# Designing a nanobody against a RelE/ParE family toxin

The target is a type II toxin-antitoxin system RelE/ParE family toxin from a Flavobacteriales bacterium.

Target sequence: MTLEVSTSARQRLLGIWKRIRDGSSVERAEKVEERLLLRANELLAEPLKGPPEPHLAELNEGHRFLLLGRYKIIYRIIGEVIHITDFFDTKQHPSRMRG

Starting nanobody, numbered sequentially along the chain: QVQLVESGGGLVQAGGSLRLSCGASGTGFILEEMGWYRQASGKQRELVASIDSLGETKYADSVKGRFTISRDNAKNTVYLQMNSLKPEDTAVYYCKATFLTARGDIDYWGQGTQVTVSS

A model of the two together, with the target as the first chain:
């Protein structure tokens, strides 16, 4: 199993980092980034750990999520690859969630 | 922090084989690509082989059919199987790993391991 982070998810991660940096500090932004990426790496050992994501169920593409505080890590599995499709801030409307 | 530990270099006769390994230790980032580069005395460092998170591989033309890159995701380790070695393969071989961060990709390099192929 490997992890692949989509272009959209990379942009979301950068957005989260910048918002925390501007609202708090670079040090806080780096700590949250580290925790998000560590949480995502857990999927390498336990790919089915996250439950199905109900806000993306209509896509019928097998999206799952992990929680870290107010953030969701949205992913799906295709073959031997775990695709991270979003780092979603749950304070945002669910329609912004990417699959 | 990420650290790369290379092993498997050494002296070998032409026609022989070596297997290089590079283990990434440390956590906190997502590994996107690993590869091997080499630098012969008086030459520029060149790509030998790489493998990305999708399993796609690249090889230098000079090593195709002789070298194979593979990856053990459970150990965060890549291997370079070098068969049918030639004196022109003599070089310092460097492991490179590329990690994703929020701010973009970060490359880490190993210290290098010497491969010497005698005729």
């Amino acid at each position: 199993m490997t992890l692949e982070v989509s272009t959209s998810a990379r942009q979301r991660l950068l957005g989260i980092w910048k918002r925390i940096r501007d609202g708090s500090s670079v040090e806080r932004a780096e700590k949250v980034e580290e925790r998000l990426l560590l949480r995502a790496n857990e999927l390498l050992a336990e790919p089915l750990k996250g439950p199905p994501e109900p806000h993306l169920a209509e896509l019928n593409e097998g999206h799952r999520f992990l929680l870290l505080g107010r953030y969701k890590i949205i992913y799906r599995i295709i073959g031997e690859v775990i695709h991270i499709t979003d780092f979603f801030d749950t304070k945002q409307h669910p329609s912004r969630m990417r699959g | 922090q990420v650290q790369l530990v290379e092993s498997g270099g050494g002296l070998v006769q032409a026609g022989g084989s070596l297997r290089l390994s590079c283990g990434a230790s440390g956590t906190g980032f997502i590994l996107e690509e690993m590869g091997w580069y080499r630098q012969a005395s008086g030459k520029q460092r060149e790509l030998v082989a790489s493998i990305d998170s999708l399993g796609e591989t690249k090889y230098a033309d000079s090593v195709k059919g002789r070298f194979t890159i593979s990856r053990d995701n459970a150990k965060n380790t890549v291997y370079l199987q070098m068969n049918s070695l030639k004196p022109e393969d003599t070089a310092v071989y460097y492991c490179k790993a590329t990690f994703l961060t929020a701010r973009g990709d970060i490359d880490y390099w190993g210290q290098g391991t010497q491969v010497t192929v005698s005729s």

All structures and binding outcomes here are computed, not measured.

## Round 1: A102F/R103L

A102F/R103L, in the binder's CDR3, is predicted to be deleterious. In the starting design, Ala102 nestles against the target's helical residues Leu13, Trp17 and Glu33, and its backbone hydrogen-bonds to that glutamate. Binder Arg103 lies against target Trp17 and forms a salt bridge with Glu30.

The variant cannot be placed reliably on the target. Phenylalanine may crowd the alanine's site, and leucine cannot form a salt bridge, but either swap could be responsible.

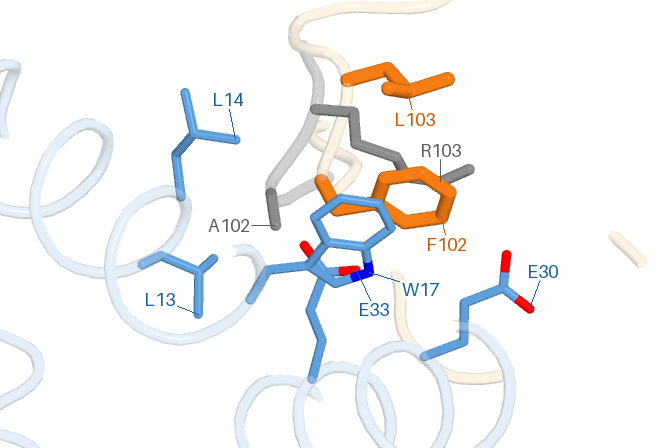
A102F/R103L near target Leu13, Trp17, Glu30 and Glu33, with old side chains gray, new ones orange and target residues blue. Each close-up shows one of several predicted models, with close polar atoms joined by dashes; the text follows the consensus of the predictions, so the two can differ.

## Round 2: I30F/L54W/A102L

Predicted binding is reduced by I30F/L54W/A102L. Ile30 in CDR1 fits against a hydrophobic patch made of target Leu3, Val5 and Leu37, while Leu54 in CDR2 rests on the target's strand residues Glu4 and Val81. All three swaps add bulk, so crowding is plausible, but no dependable complex emerges to show where.

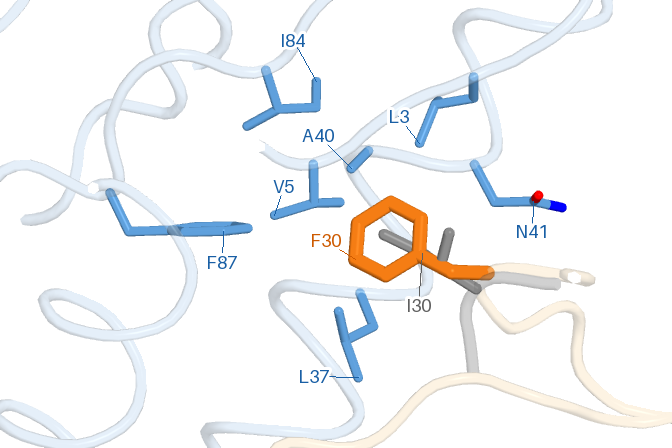
I30F among target Leu3, Val5, Leu37 and Ile84.

## Round 3: I30Q

I30Q alone is predicted to be deleterious, and leaves the binding mode uncertain. Glutamine offers a polar amide to target Leu3, Val5 and Leu37, whose side chains cannot hydrogen-bond with it. This patch, where strand meets helix, probably needs a nonpolar partner.

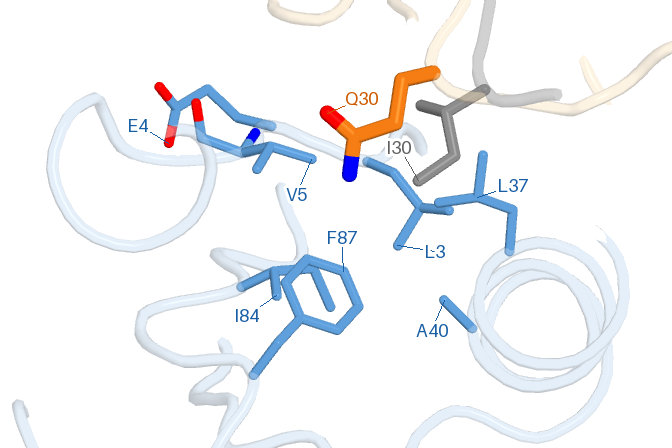
I30Q laid onto the earlier design's pose, near target Leu3, Val5 and Leu37.

## Round 4: I30K/L54I

With I30K/L54I, predicted binding is reduced, and the new contacts cannot be assigned. Lysine would bring a charge to the same hydrophobic patch, a likely cost given round 3. The differently branched side chain at binder position 54 may also contribute. The starting nanobody remains the best design so far.

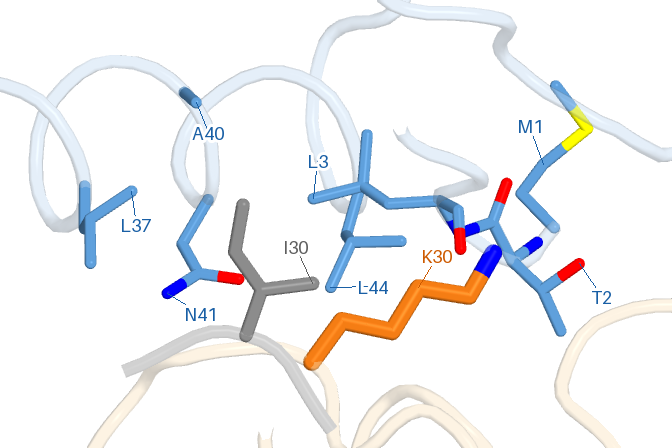
I30K overlaid on the earlier design's pose, near target Leu3, Leu37 and Asn41.

## Round 5: T101I/D105E

T101I/D105E improves predicted binding, and both CDR3 swaps are carried forward. Binder Thr101 only grazes target Leu13 and Glu33; isoleucine keeps those light contacts and also reaches Leu37. Binder Asp105 forms a salt bridge with target Arg10, whereas the longer glutamate merely brushes it here. Extra nonpolar contact may help, but the contacts do not clearly explain the gain.

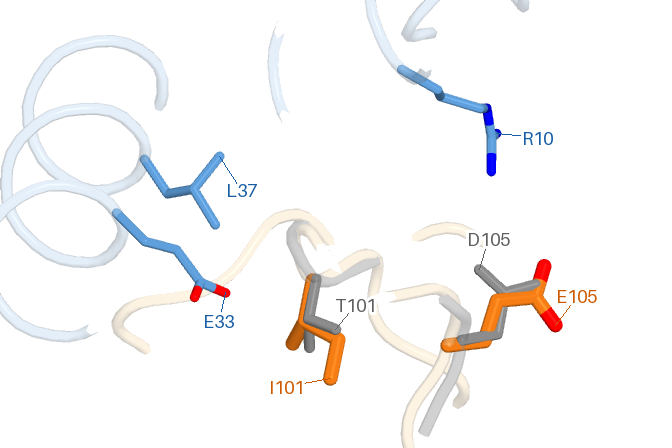
T101I/D105E with target Arg10, Glu33 and Leu37.

## Round 6: R103Q

R103Q is predicted to be strongly deleterious, and yields no trustworthy binding geometry. The binder's arginine offers a long chain and flat charged group to target Trp17, and a counter-charge to Glu30. Shorter, neutral glutamine presumably serves this site less well.

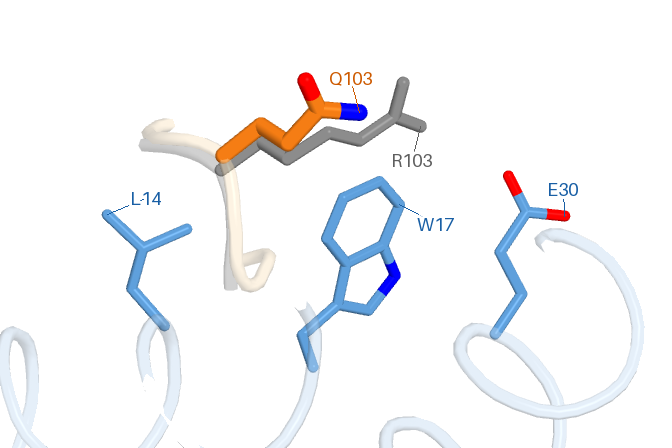
R103Q beside target Leu14, Trp17 and Glu30.

## Round 7: E33R

E33R, in the binder's CDR1, is predicted to be beneficial and joins the best design so far. Neither the old glutamate nor the new arginine touches the target consistently, so direct contacts offer no explanation. Longer-range electrostatics or an effect on loop shape is possible.

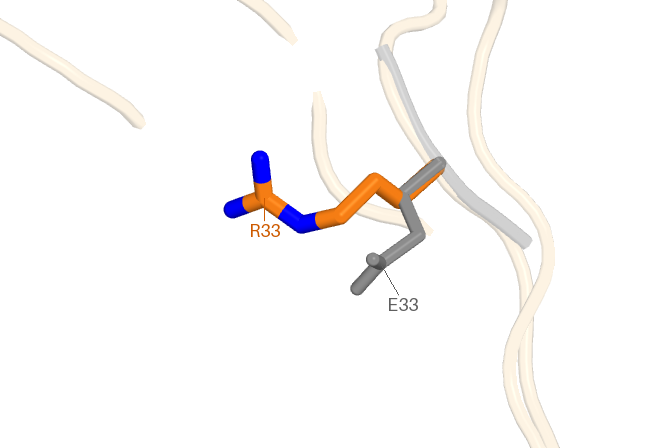
E33R on the binder, with no target residue close enough to draw.

## Round 8: G28R/A102V

G28R/A102V greatly reduces predicted binding, with no credible placement of the nanobody. Binder Gly28 had hydrogen-bonded through its backbone to target Asn41, and arginine adds bulk and charge there while restricting the backbone. Valine adds branching beside target Leu13 and Trp17. Each enlargement of binder Ala102 has accompanied a predicted loss, suggesting a tight site, although none was tested alone.

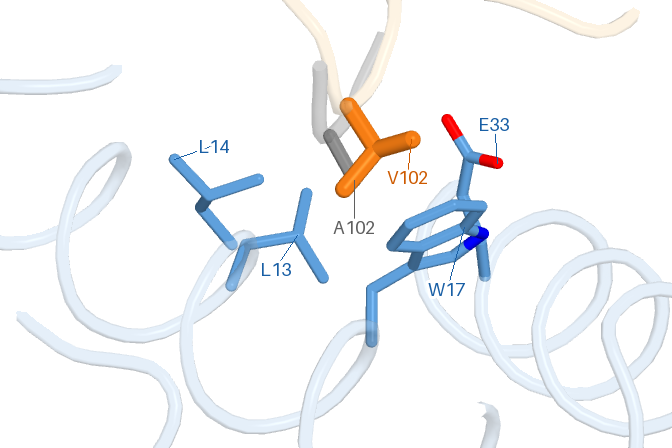
A102V near target Leu13, Leu14, Trp17 and Glu33.

## Round 9: G55H

G55H is predicted to be neutral and is not kept. Glycine at this CDR2 position has no lasting contact, whereas histidine leans on target Thr2 and hydrogen-bonds to it. Nearby, binder Ser53 gains contact with target Glu4, but binder Leu54 loses target Val81. These changes may roughly cancel.

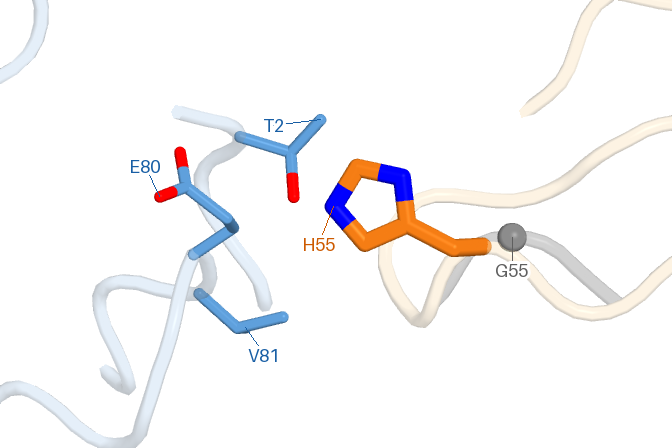
G55H with target Thr2, Glu80 and Val81.

## Round 10: S53E/L100I

Predicted binding is sharply reduced by S53E/L100I. Before the swaps, the backbone of binder Ser53 hydrogen-bonds to target Thr2, and binder Leu100 sits against target Val5 and Arg10. The variant's contacts are unresolved. Glutamate might be repelled by target Glu4, or isoleucine, which branches nearer the backbone, might fit the leucine's site poorly.

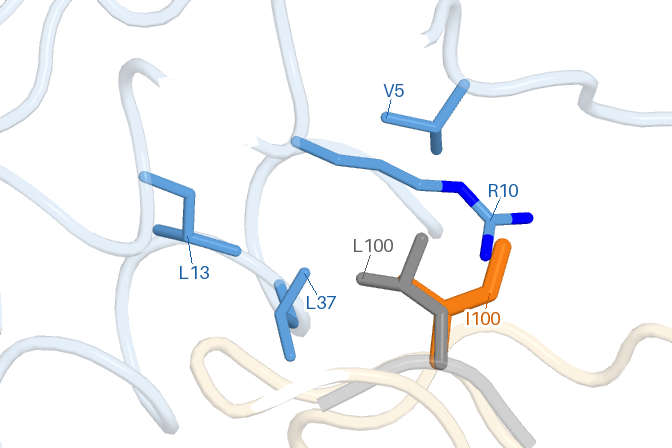
L100I among target Val5, Arg10, Leu13 and Leu37.

## Round 11: E32K/L100H/R103D

E32K/L100H/R103D is predicted to be highly deleterious, and gives no reliable complex. It reverses the charges of binder Glu32 and Arg103, which had paired with target Arg10 and Glu30 respectively. It also puts a polar histidine where binder Leu100 met target Val5. The separate costs cannot be told apart.

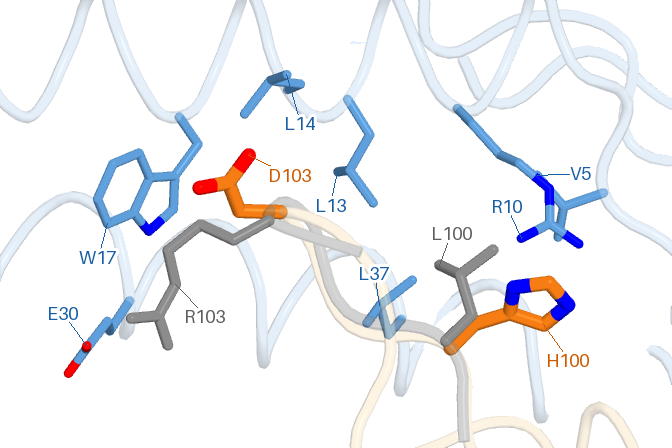
L100H/R103D laid onto the earlier design's pose, near target Val5, Arg10, Trp17 and Glu30.

## Round 12: R103Q

R103Q, now in a binder carrying Arg33, again reduces predicted binding, though less severely than in round 6. This time the contacts can be read: glutamine still lies against target Trp17, but the salt bridge to Glu30 is gone. That suggests arginine's charge contributes something beyond simply covering the ring.

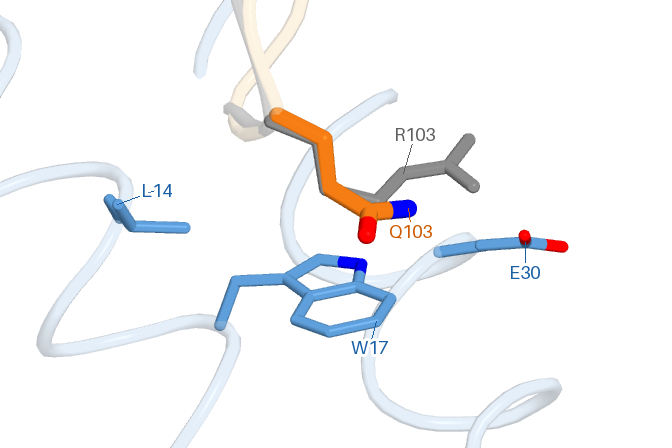
R103Q with target Leu14, Trp17 and Glu30.

## Round 13: G55H/F99Y/I101R

G55H/F99Y/I101R is predicted to be beneficial, and all three swaps are kept. Binder His55 hydrogen-bonds to target Thr2, and binder Leu54 again parts from target Val81. Neither aromatic residue at binder position 99 makes a persistent contact. Binder Arg101 skims target Leu13, Glu33 and Leu37, much as isoleucine did.

A positive charge may suit the acidic helix nearby, though no salt bridge appears. G55H alone was predicted to be neutral, which points toward the other swaps or the combination.

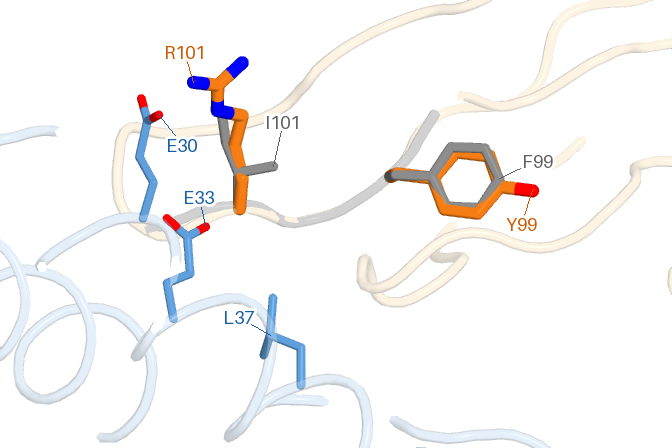
F99Y/I101R with target Glu30, Glu33 and Leu37.

## Round 14: T27W/S53L/R101K

T27W/S53L/R101K brings a large reduction in predicted binding, and the nanobody shifts on the target. Binder Thr27 had only brushed target Leu38 and Asn41, whereas tryptophan settles on Leu37. Binder Lys101 forms a salt bridge with target Glu30 and rests on Glu33, and the CDR1 backbone gains hydrogen bonds to target Asn41 and Leu3.

However, leucine at binder position 53 loses serine's hydrogen bonds to target Thr2 and Glu4. Binder Phe29 loses its backbone bond to target Asn41, and binder Ile30 leaves target Leu3 and Val5. The new contacts apparently cannot replace these anchors.

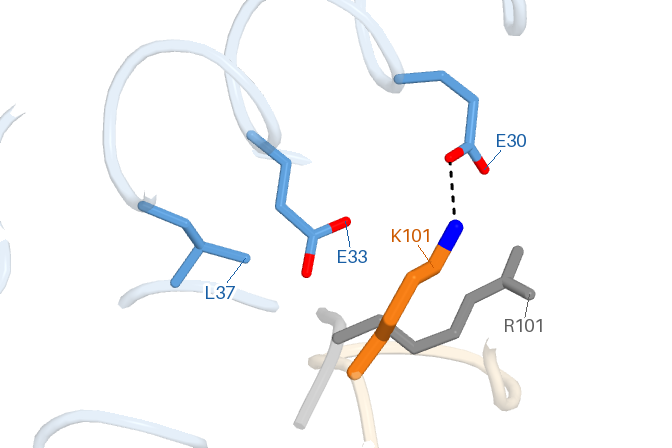
R101K near target Glu30, Glu33 and Leu37.

## Round 15: E32R

E32R leaves predicted binding essentially unchanged and is not adopted. Binder Glu32 forms a salt bridge with target Arg10, and the swap puts a like charge close to that arginine instead. The expected penalty does not appear, perhaps because water screens these flexible side chains. This salt bridge seems dispensable.

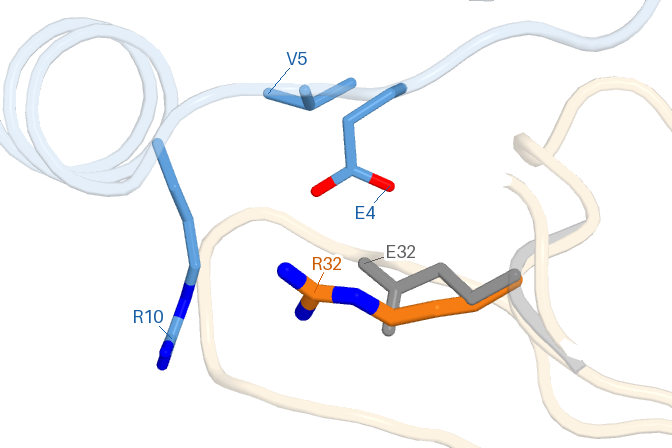
E32R beside target Glu4, Val5 and Arg10.

## Round 16: R33E/L100F/R101T

R33E/L100F/R101T is predicted to be strongly deleterious. Binder Phe100 keeps leucine's contacts with target Val5 and Arg10 and adds Leu13 and Leu37, while binder Leu54 regains target Val81. Binder Thr101 retains only a light touch on target Glu33, and binder position 33 still has no stable contact.

The broader packing therefore does not explain the result. Undoing round 7 probably costs something, and the larger ring or the loss of binder Arg101 may add to it.

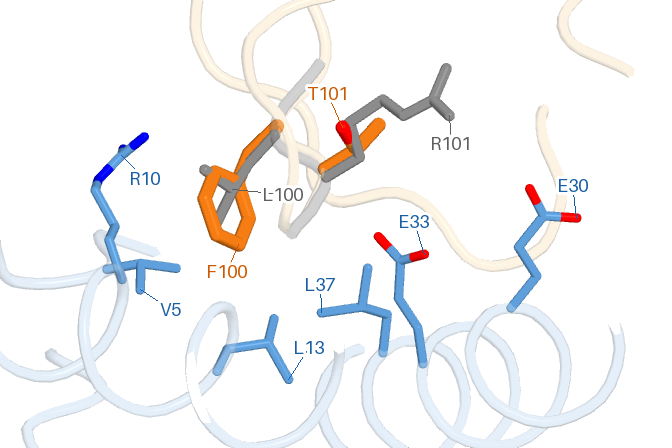
L100F/R101T with target Val5, Arg10, Leu13, Glu33 and Leu37.

## Round 17: G28F

Predicted binding is improved by G28F, which enters the best design so far. Binder Gly28 only skims target Glu34, Leu37, Leu38 and Asn41. Phenylalanine lays its ring against Glu34 and both leucines, while its backbone hydrogen-bonds to Asn41. As a lone swap it earns the credit, probably by covering nonpolar helix surface that glycine leaves exposed.

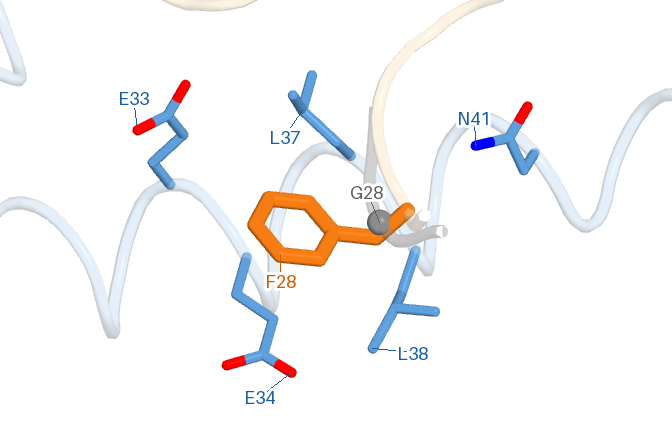
G28F beside target Glu34, Leu37, Leu38 and Asn41.

## Round 18: F29L/E32Q/R101T

F29L/E32Q/R101T is predicted to be beneficial, and the swaps are retained. Binder Leu29 preserves phenylalanine's backbone hydrogen bond to target Asn41. Binder Gln32 replaces the salt bridge to target Arg10 with a hydrogen bond. Binder Thr101, like the arginine before it, lightly touches target Leu13, Glu33 and Leu37. Such similar contacts do not reveal the source of the gain.

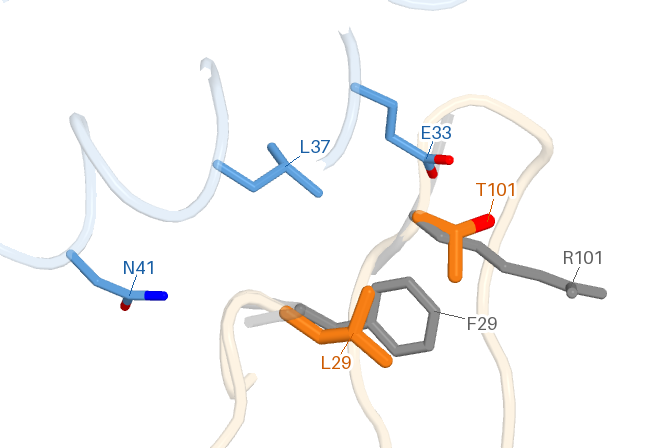
F29L/R101T with target Glu33, Leu37 and Asn41.

## The final design

Round 18 gives the best design overall, with a confidently modelled interface and greatly improved predicted binding over the start. It carries G28F/F29L/E32Q/E33R/G55H/F99Y/D105E, with position 101 back at its original threonine.

Final sequence: QVQLVESGGGLVQAGGSLRLSCGASGTFLILQRMGWYRQASGKQRELVASIDSLHETKYADSVKGRFTISRDNAKNTVYLQMNSLKPEDTAVYYCKATYLTARGEIDYWGQGTQVTVSS

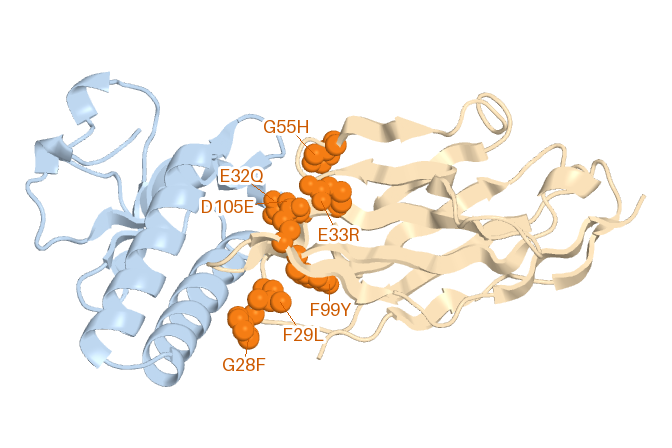
The final complex, with the target pale blue, the binder pale orange and side chains that differ from the start as orange spheres.

## What this target wants from a binder

In CDR1, the predictions favor nonpolar cover: Phe28 over target Leu37 and Leu38, and Ile30 against target Leu3, Val5 and Leu37. The backbone of binder residues 28 and 29 holds target Asn41. In CDR2, they favor keeping small, polar Ser53 hydrogen-bonded to target Thr2 and Glu4, with binder Leu54 and His55 alongside.

In CDR3, the favored set is Leu100 against target Val5 and Arg10, little Ala102 against target Leu13, Trp17 and Glu33, and Arg103 over target Trp17. Arginine is preferred to glutamine there, although its salt bridge to target Glu30 is absent from the final model. Target Arg10 pairs with binder Glu105 and Gln32, but position 32 appears tolerant of charge. Binder Arg33 is favored without any steady contact.

The predictions disfavor a polar residue at binder position 30 and loss of the arginine at 103. Less certainly, since the evidence comes from combined swaps, they disfavor added bulk at 30, 53 or 102 and replacement of Leu100. They also caution against gaining new contacts at the expense of these anchors.